# Antibody substitutions against a bacterial cytidine deaminase

Target sequence, bacterial cytidine deaminase: MAGTTPAAGLLAAAKALLPLAAARYSNFPVGAVIEDDSGGVHPGVNVESVSYGLTVCAERSALFGALARGARAFRRLAVVAERLKPVLPCGACRQVLLEYAPDLVIVVEGADGRPEEIALRDLLPRPFTRLQPAP

Starting antibody Fv, with the heavy chain (HC) and light chain (LC) each numbered sequentially: VH: QVQLVQSGAEVKKPGSSVKVSCKASGGSFSSYLMNWVRQAPGQGLEWMGGIFPFYDLTNYAQKFQGRVTITADKSTSTAYMELSSLRSEDTAVYYCARLPVSPDEEPIKNAVWGQGTTVTVSS VL: QSVLTQPPSASGTPGQRVTISCSGSSSNDDLVGINWYQQLPGTAPKLLIYDNNKRPSGVPDRFSGSKSGTSASLAISGLQSEDEADYYCAARRKGSYAVVFGGGIKLTVL

Predicted starting complex, target first:
Amino acid sequence: MAGTTPAAGLLAAAKALLPLAAARYSNFPVGAVIEDDSGGVHPGVNVESVSYGLTVCAERSALFGALARGARAFRRLAVVAERLKPVLPCGACRQVLLEYAPDLVIVVEGADGRPEEIALRDLLPRPFTRLQPAP
Amino acid sequence: QVQLVQSGAEVKKPGSSVKVSCKASGGSFSSYLMNWVRQAPGQGLEWMGGIFPFYDLTNYAQKFQGRVTITADKSTSTAYMELSSLRSEDTAVYYCARLPVSPDEEPIKNAVWGQGTTVTVSS
Amino acid sequence: QSVLTQPPSASGTPGQRVTISCSGSSSNDDLVGINWYQQLPGTAPKLLIYDNNKRPSGVPDRFSGSKSGTSASLAISGLQSEDEADYYCAARRKGSYAVVFGGGIKLTVL
């Protein structure tokens, strides 16, 4: 395998994306990168809508772009926010990530600035595994 | 700590092109934005553009759009800035630099400048 | 497009406090995060202040930054002869990597 990017390197790549975040309503930029099983790294930033249900988090943005580029297996996702450490994926992002990347490891920057790795499964122990009709 | 080392001084004729290199050592390369900033004699700093090497994502100042090309070679940890159709007004010191992009605690790692490359355009 | 304006020069005497200004237009809502750079004669610029008021490790605490509305300031207390330099403010355009530099201010220590 070509050299594995250190966790700090994935965090740095995610931080470099913060300027591009479309966080015009919250002013809370979030950047994310998802690493596929070949070592490719795919970017994402949050994209906000005035209709909050249409907002796309950085983590899903990264996954969607990676899928569009043909990546299908994923090892790690790094997520960072401007001015906040740590930041973890929200419940909606955890659910979508688990559906496409069940063995994913989440890389975050701890409060002390050191990388921390958390298995995605430890963040969402009971995911929805199939779509349910709206009540 | 990362260091940025630039190519040597150049003397060019009007109408030609110059390509300045910037090699990063002592740290990672592809995860950080590389900026190019120039300074004409007795003048201020002028941002020309930058590249995020991970994705070859470039952004250029409007003034240089069409004349500047910024590239990166991840395998050699080297960024390049090429300026074409040179004029005497392009005489300047050209710097590569990592400039802070977020308010995180890594500004020392992200706030480093190359030594500068003097480009002189004269007939 | 938004620009940053600095007076061309300033002066002070050793031991004094000087304040160096940086002004944006009223349309500077698209500029974020004022940085300050010091450039000693014949050298590359050095970061003094980032994100309006934060000091990187190794910068003396006699340098401080502030921002109010569209105006930013760099204050230097206990002025020293070594502080004679050019000082630039800079900001990033929101939604891009683009950087805007002020025109620079030459600080003379008398």

All structures and binding outcomes described here were computed, and none was measured.

## 1. HC S31A

HC S31, in CDR-H1, was changed to alanine. What the serine touched was unknown, because the starting design could not be placed reliably on the target. Predicted affinity decreased, and the start remained the working design. The mutant's placement was also uncertain, so no contacts could explain the loss.

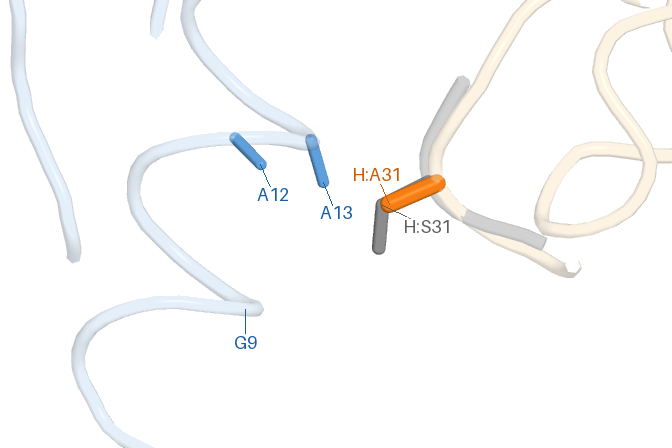
HC S31A with target G9, A12 and A13; in the close-ups, the old side chain is gray, the new one orange and target residues blue. Throughout, dashed lines are the polar contacts of just the one model drawn; only those that persist from model to model count as bonds in the text.

## 2. HC Y55F

This substitution removed the hydroxyl from HC Y55 in CDR-H2, whose contacts were likewise unknown. Predicted affinity increased greatly, and the mutant became the working design.

The antibody now took a well-defined position, with HC F55 against target L17, V33, V41, H42 and P43. This patch is mostly nonpolar. Burying a hydroxyl without a hydrogen-bond partner is costly, which probably explains why phenylalanine suited it better than tyrosine.

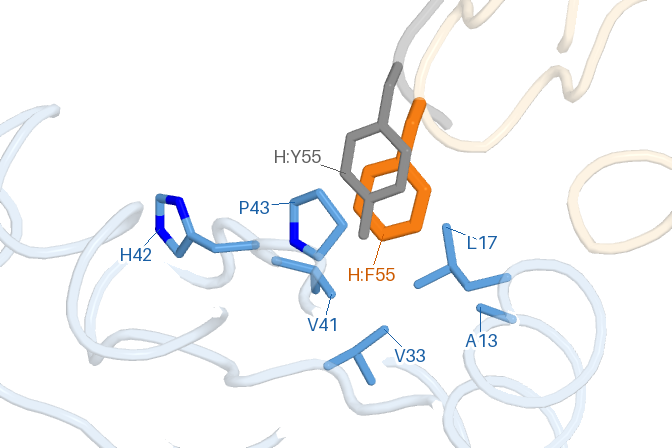
HC Y55F with target A13, L17, V33, V41, H42 and P43.

## 3. HC P103S

Serine replaced HC P103, a CDR-H3 residue that rested against target E82 and R83. Predicted affinity was essentially unchanged, and the working design kept its proline.

The serine stayed against R83, hydrogen-bonded to both target residues and also bonded to E82 through its backbone. These bonds may only have replaced ones that the same groups would otherwise make with water.

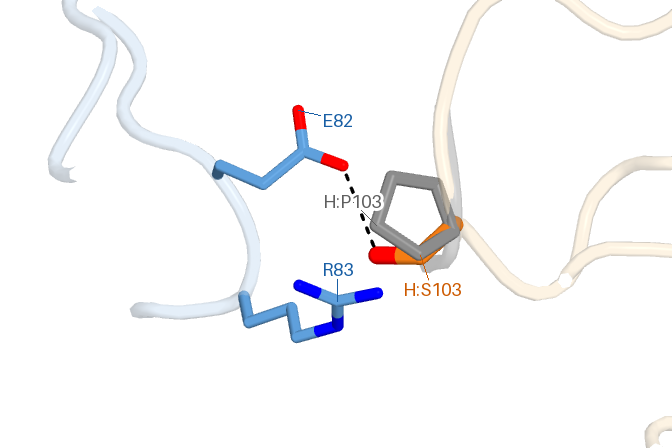
HC P103S with target E82 and R83.

## 4. LC R92G

LC R92, in CDR-L3, lay against target P19 and hydrogen-bonded to its backbone. With glycine in its place, the mutant was expected to be a weaker binder and was set aside.

Glycine made no lasting contact with the target. The missing side chain was the likely cause, although glycine may also have loosened the loop.

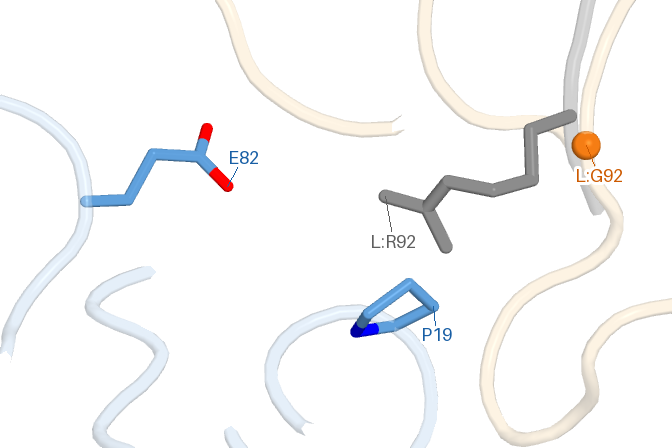
LC R92G with target P19 and E82.

## 5. LC R92Y and LC Y97V

Tyrosine replaced LC R92, and valine replaced LC Y97 in the same loop. The arginine had engaged target P19, while LC Y97 had touched target A16, P19 and L20 and hydrogen-bonded to the A16 backbone. Predicted affinity decreased sharply, and neither substitution was kept.

The mutant had no dependable position on the target. CDR-L3 plausibly lost its hold on the helix carrying these residues, but the share due to each substitution could not be separated.

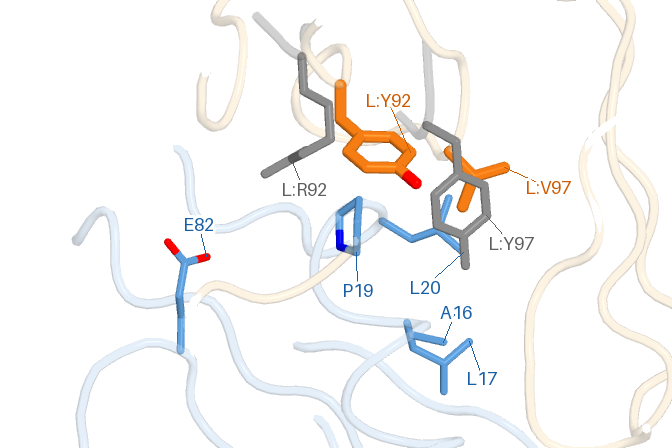
LC R92Y and LC Y97V with target A16, L17, P19, L20 and E82.

## 6. HC F52W

HC F52, in CDR-H2, sat against A13, A16 and L17 of the target helix and was enlarged to tryptophan. The result was expected to be a much weaker binder, so the working design stood.

No reliable complex emerged. Alanines let a partner approach a helix closely, and the bulkier indole may not have fitted into so narrow a gap.

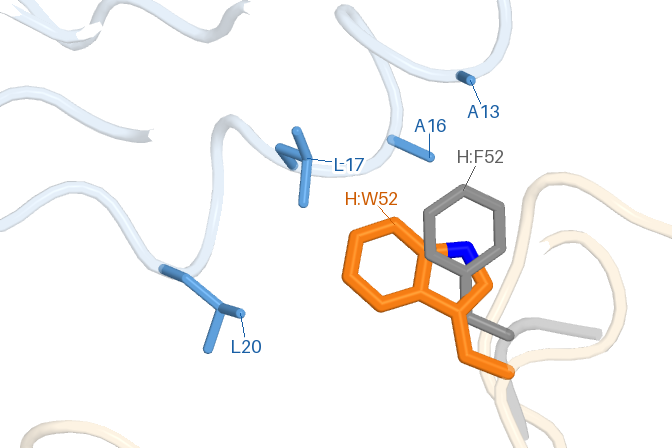
HC F52W with target A13, A16, L17 and L20.

## 7. LC Y97K

Lysine took the place of LC Y97, whose ring covered target A16, P19 and L20. A large decrease in predicted affinity followed, and the tyrosine stayed.

The mutant could not be positioned with confidence. A flexible, charged side chain was probably a poor substitute for a broad ring on this nonpolar stretch of helix.

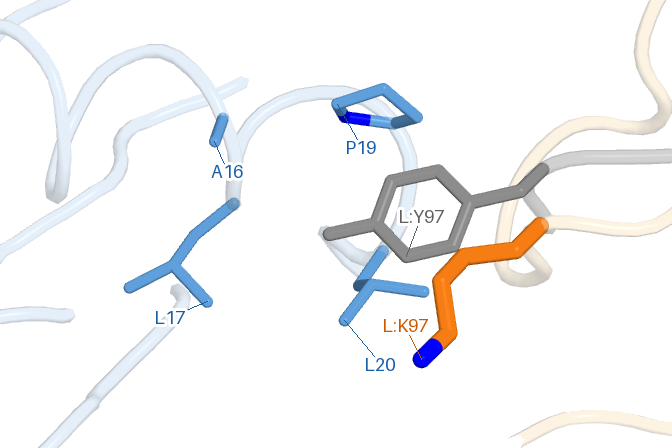
LC Y97K with target A16, L17, P19 and L20.

## 8. HC S31R and LC S96D

HC S31 became arginine and LC S96, in CDR-L3, became aspartate. In the working design, HC S31 touched target A12 and hydrogen-bonded to the backbone of target G9, while LC S96 shared a backbone hydrogen bond with target P19. Predicted affinity decreased steeply, and the pair was dropped.

The mutant's contacts were too uncertain to assign. Both substitutions put added bulk and charge beside uncharged target residues, and either could have been responsible.

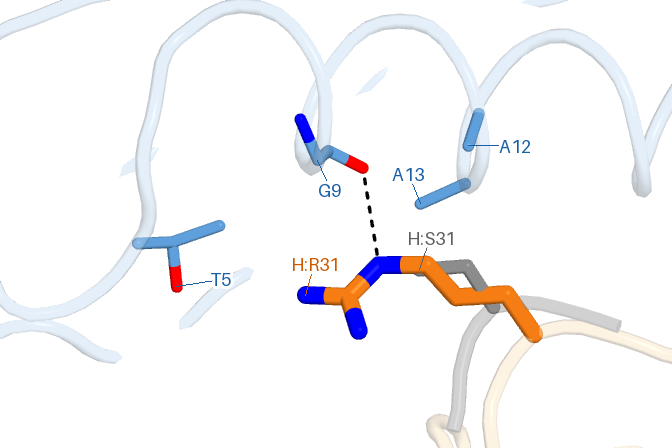
HC S31R with target T5, G9, A12 and A13.

## 9. HC S102V

HC S102, in CDR-H3, only grazed target L18 and E82. Changing it to valine increased predicted affinity, and this mutant became the working design.

The valine settled against target L18 and P19, and HC D104 and HC P107 gained contact with target K15. A branched nonpolar side chain probably covered the leucine and proline better than a small polar one could.

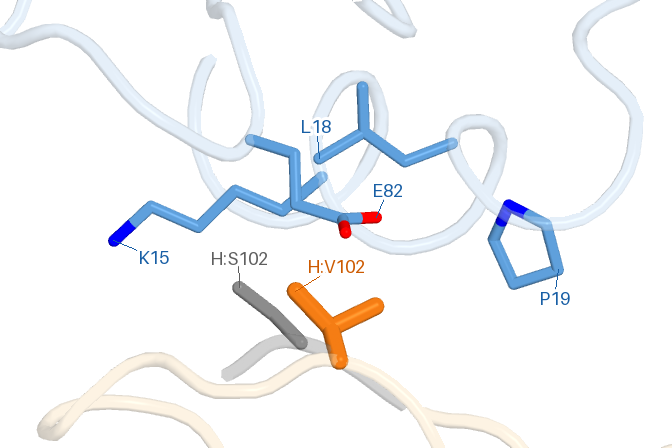
HC S102V with target K15, L18, P19 and E82.

## 10. HC F52M and HC F55E

Methionine replaced HC F52, which touched target A13, A16 and L17, and glutamate replaced HC F55, which occupied the patch of target L17, V33, V41, H42 and P43. This mutant was expected to be a far weaker binder and was not carried forward.

Its binding position was unresolved. A carboxylate on a patch that seemed to disfavor even a hydroxyl was the likelier problem, though the methionine was not tested alone.

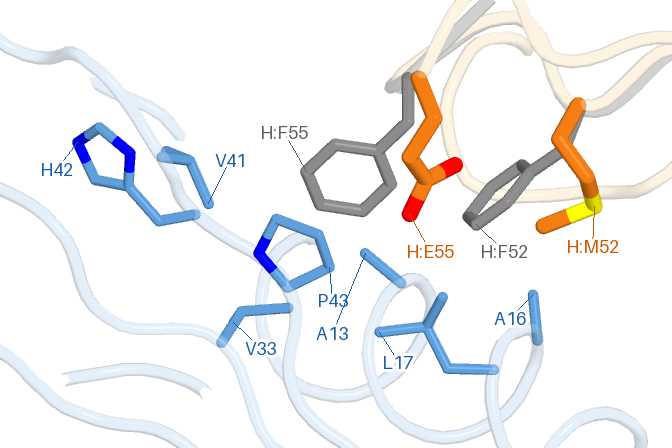
HC F52M and HC F55E, with the mutant laid onto the earlier design's pose, beside target A13, A16, L17, V33, V41, H42 and P43.

## 11. HC S31T and HC F52L

HC S31, which contacted target G9 and A12, became threonine. HC F52, lying on target A13, A16 and L17, became leucine. Predicted affinity increased, and both substitutions entered the working design.

The threonine gave up the hydrogen bond to G9 but touched A12 and A13, while the leucine touched only A16. HC F55 gained contact with target A13, and LC S96 regained its backbone bond to target P19. Meanwhile, HC D104 lost its packing against target K15 and its salt bridges to target K15 and K85. A better fit along the helix may have outweighed those losses, but neither substitution could be credited individually.

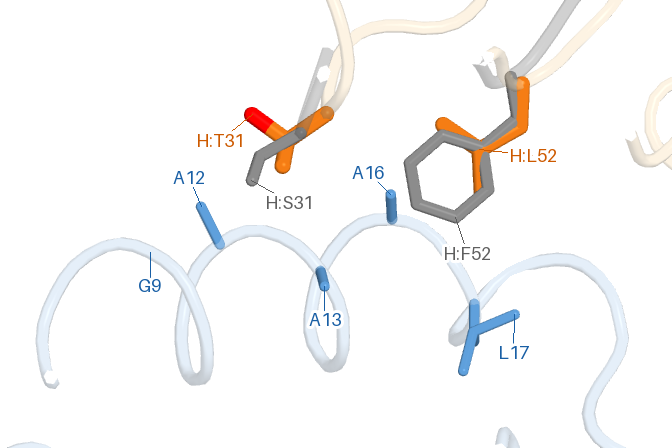
HC S31T and HC F52L with target G9, A12, A13, A16 and L17.

## 12. HC P107F

Phenylalanine replaced HC P107 in CDR-H3, which by this point had no persistent contact with the target. The mutant was expected to be a stronger binder and became the working design.

The ring lay against target A12, K15 and A16. HC V102 also reached K15, and HC D104 recovered its packing and salt bridge there. The gain could have come from the extra packing, or from removing a proline that restricted the loop's shape.

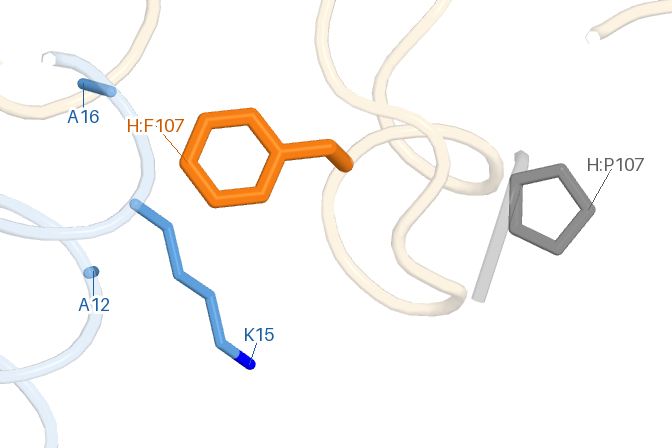
HC P107F, with the old binder laid onto the new pose, beside target A12, K15 and A16.

## 13. HC L57F and LC S96L

HC L57, a CDR-H2 residue that just brushed target L20, became phenylalanine. LC S96, backbone-bonded to target P19, became leucine. Together they decreased predicted affinity, and the working design was unchanged.

The new ring reached target L17 and P43, but the leucine found no stable partner. LC R92, G95 and Y97 also lost their hydrogen bonds to the helix backbone. In exchange, HC L33 touched target P19, LC R92 formed a salt bridge with target E82, and LC G95 bonded to the backbone of target A21. The rearrangement around CDR-L3 apparently cost more than these contacts returned, whichever substitution caused it.

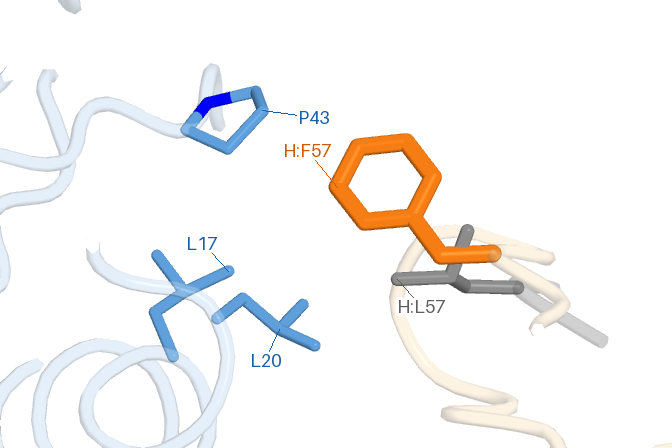
HC L57F with target L17, L20 and P43.

## 14. HC L57I and LC Y97F

Isoleucine replaced HC L57 beside target L20. Phenylalanine replaced LC Y97, which touched target P19 and L20 and hydrogen-bonded to the backbone of target A16. Predicted affinity held about level, and neither was adopted.

The isoleucine rested on L20, and the phenylalanine kept the ring contacts without the hydrogen bond. This suggested that the ring mattered more than the hydroxyl at LC 97, although opposing effects of the two substitutions could have cancelled.

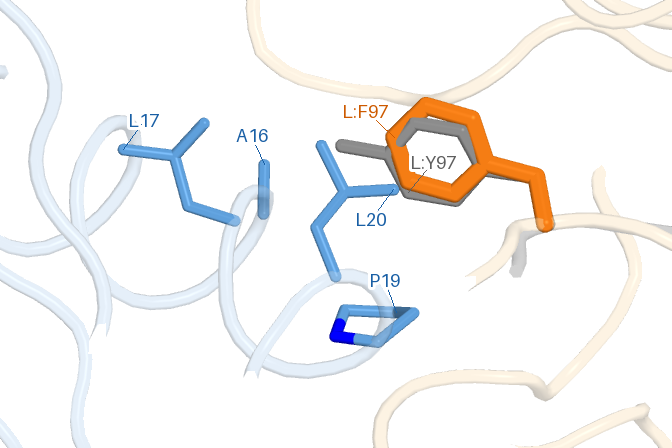
LC Y97F with target A16, L17, P19 and L20.

## 15. HC L52A and HC F55H

HC L52, in contact with target A16, was shortened to alanine. HC F55, spanning target A13, L17, V33, V41, H42 and P43, became histidine. Predicted affinity decreased greatly, and the mutant was discarded.

The alanine no longer held any contact. The histidine touched A13 and L17 and hydrogen-bonded to the A13 backbone, but left the strand residues V33, V41, H42 and P43. HC T31 traded target A13 for G9, HC V102 lost target K15, and LC K94 lost a hydrogen bond to target N27. Reduced nonpolar packing at either or both substituted positions was the probable cause.

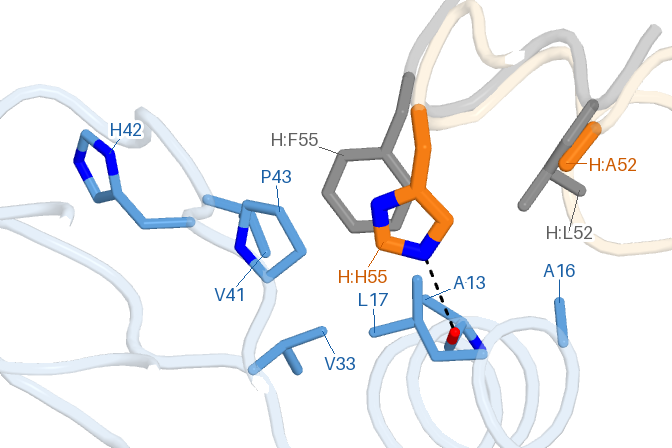
HC L52A and HC F55H with target A13, A16, L17, V33, V41, H42 and P43.

## 16. HC F54H

Histidine replaced HC F54, a CDR-H2 residue that bridged target A13 on the helix and V41 on a strand. The mutant was expected to be a weaker binder, so phenylalanine was retained.

The histidine touched only V41, and HC V102 lost contact with target K15. The smaller, more polar ring seemed less able to span these nonpolar residues.

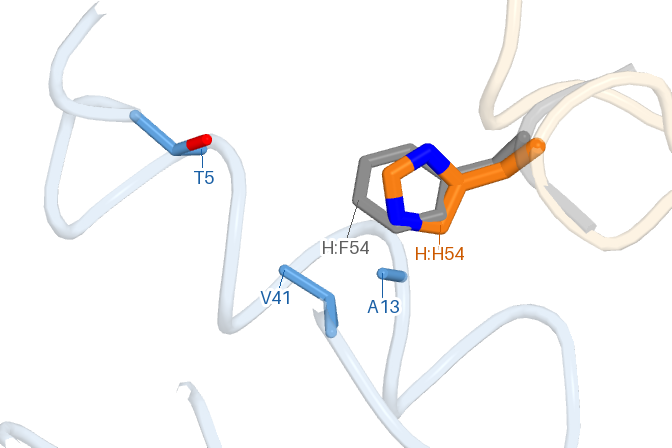
HC F54H with target T5, A13 and V41.

## 17. HC F107Y

A hydroxyl was added to HC F107, whose ring lay on target A12, K15 and A16. Predicted affinity stayed about the same, and the working design kept phenylalanine.

The tyrosine made no consistent target contact, while HC D104 gained a salt bridge to target K85. That bridge may have compensated, or the ring's packing may have mattered less than the absence of proline. The contacts did not settle the question.

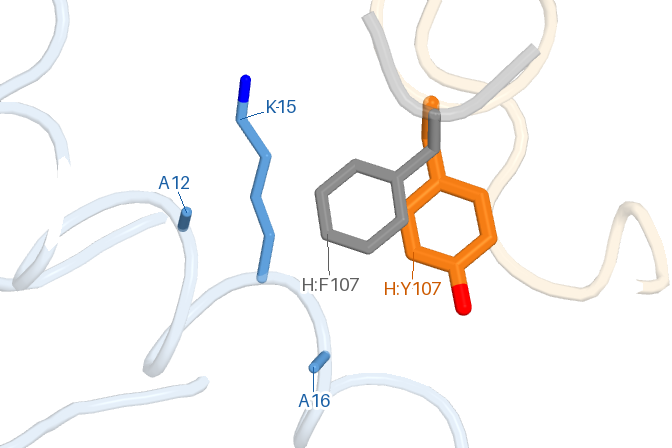
HC F107Y with target A12, K15 and A16.

## The final design and what the target wants

Mutant 12 was the best design overall, carrying HC S31T, F52L, Y55F, S102V and P107F with an unchanged LC. It had a confidently modelled interface and was expected to be a far stronger binder than the start.

Final sequence: VH: QVQLVQSGAEVKKPGSSVKVSCKASGGSFSTYLMNWVRQAPGQGLEWMGGILPFFDLTNYAQKFQGRVTITADKSTSTAYMELSSLRSEDTAVYYCARLPVVPDEEFIKNAVWGQGTTVTVSS VL: QSVLTQPPSASGTPGQRVTISCSGSSSNDDLVGINWYQQLPGTAPKLLIYDNNKRPSGVPDRFSGSKSGTSASLAISGLQSEDEADYYCAARRKGSYAVVFGGGIKLTVL

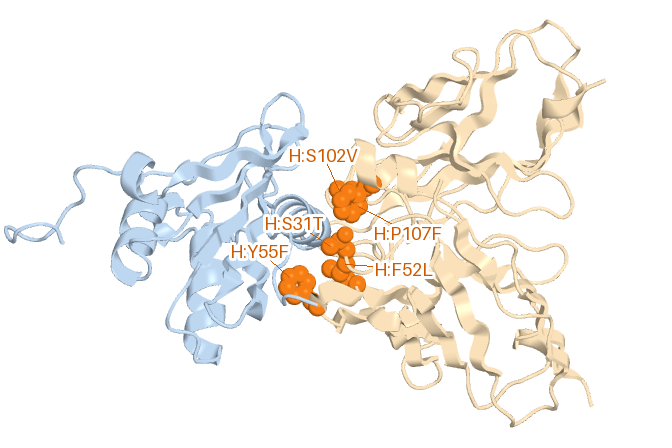
The whole final complex, with the target pale blue, the binder pale orange and the side chains that differ from the start as orange spheres.

The predictions favored nonpolar coverage of the target helix from A12 to L20 and of the neighboring strands. The clearest preference was for phenylalanine at HC 55, on the patch around target L17 and V41, supported by phenylalanine at HC 54. Valine suited HC 102, near target P19, and either phenylalanine or tyrosine served at HC 107. Threonine at HC 31 and leucine at HC 52 were favored as a pair. In the LC, the predictions favored arginine at 92, an aromatic ring at 97 and a CDR-L3 that kept its hydrogen bonds to the backbone of target P19.

The predictions argued against polar side chains at HC 54 and 55, tryptophan at HC 52, glycine at LC 92 and lysine at LC 97. Mutants with a larger residue at LC 96 also fared worse, though each carried a second substitution. Extra hydrogen bonds from HC 103 to target E82 and R83 brought no predicted benefit.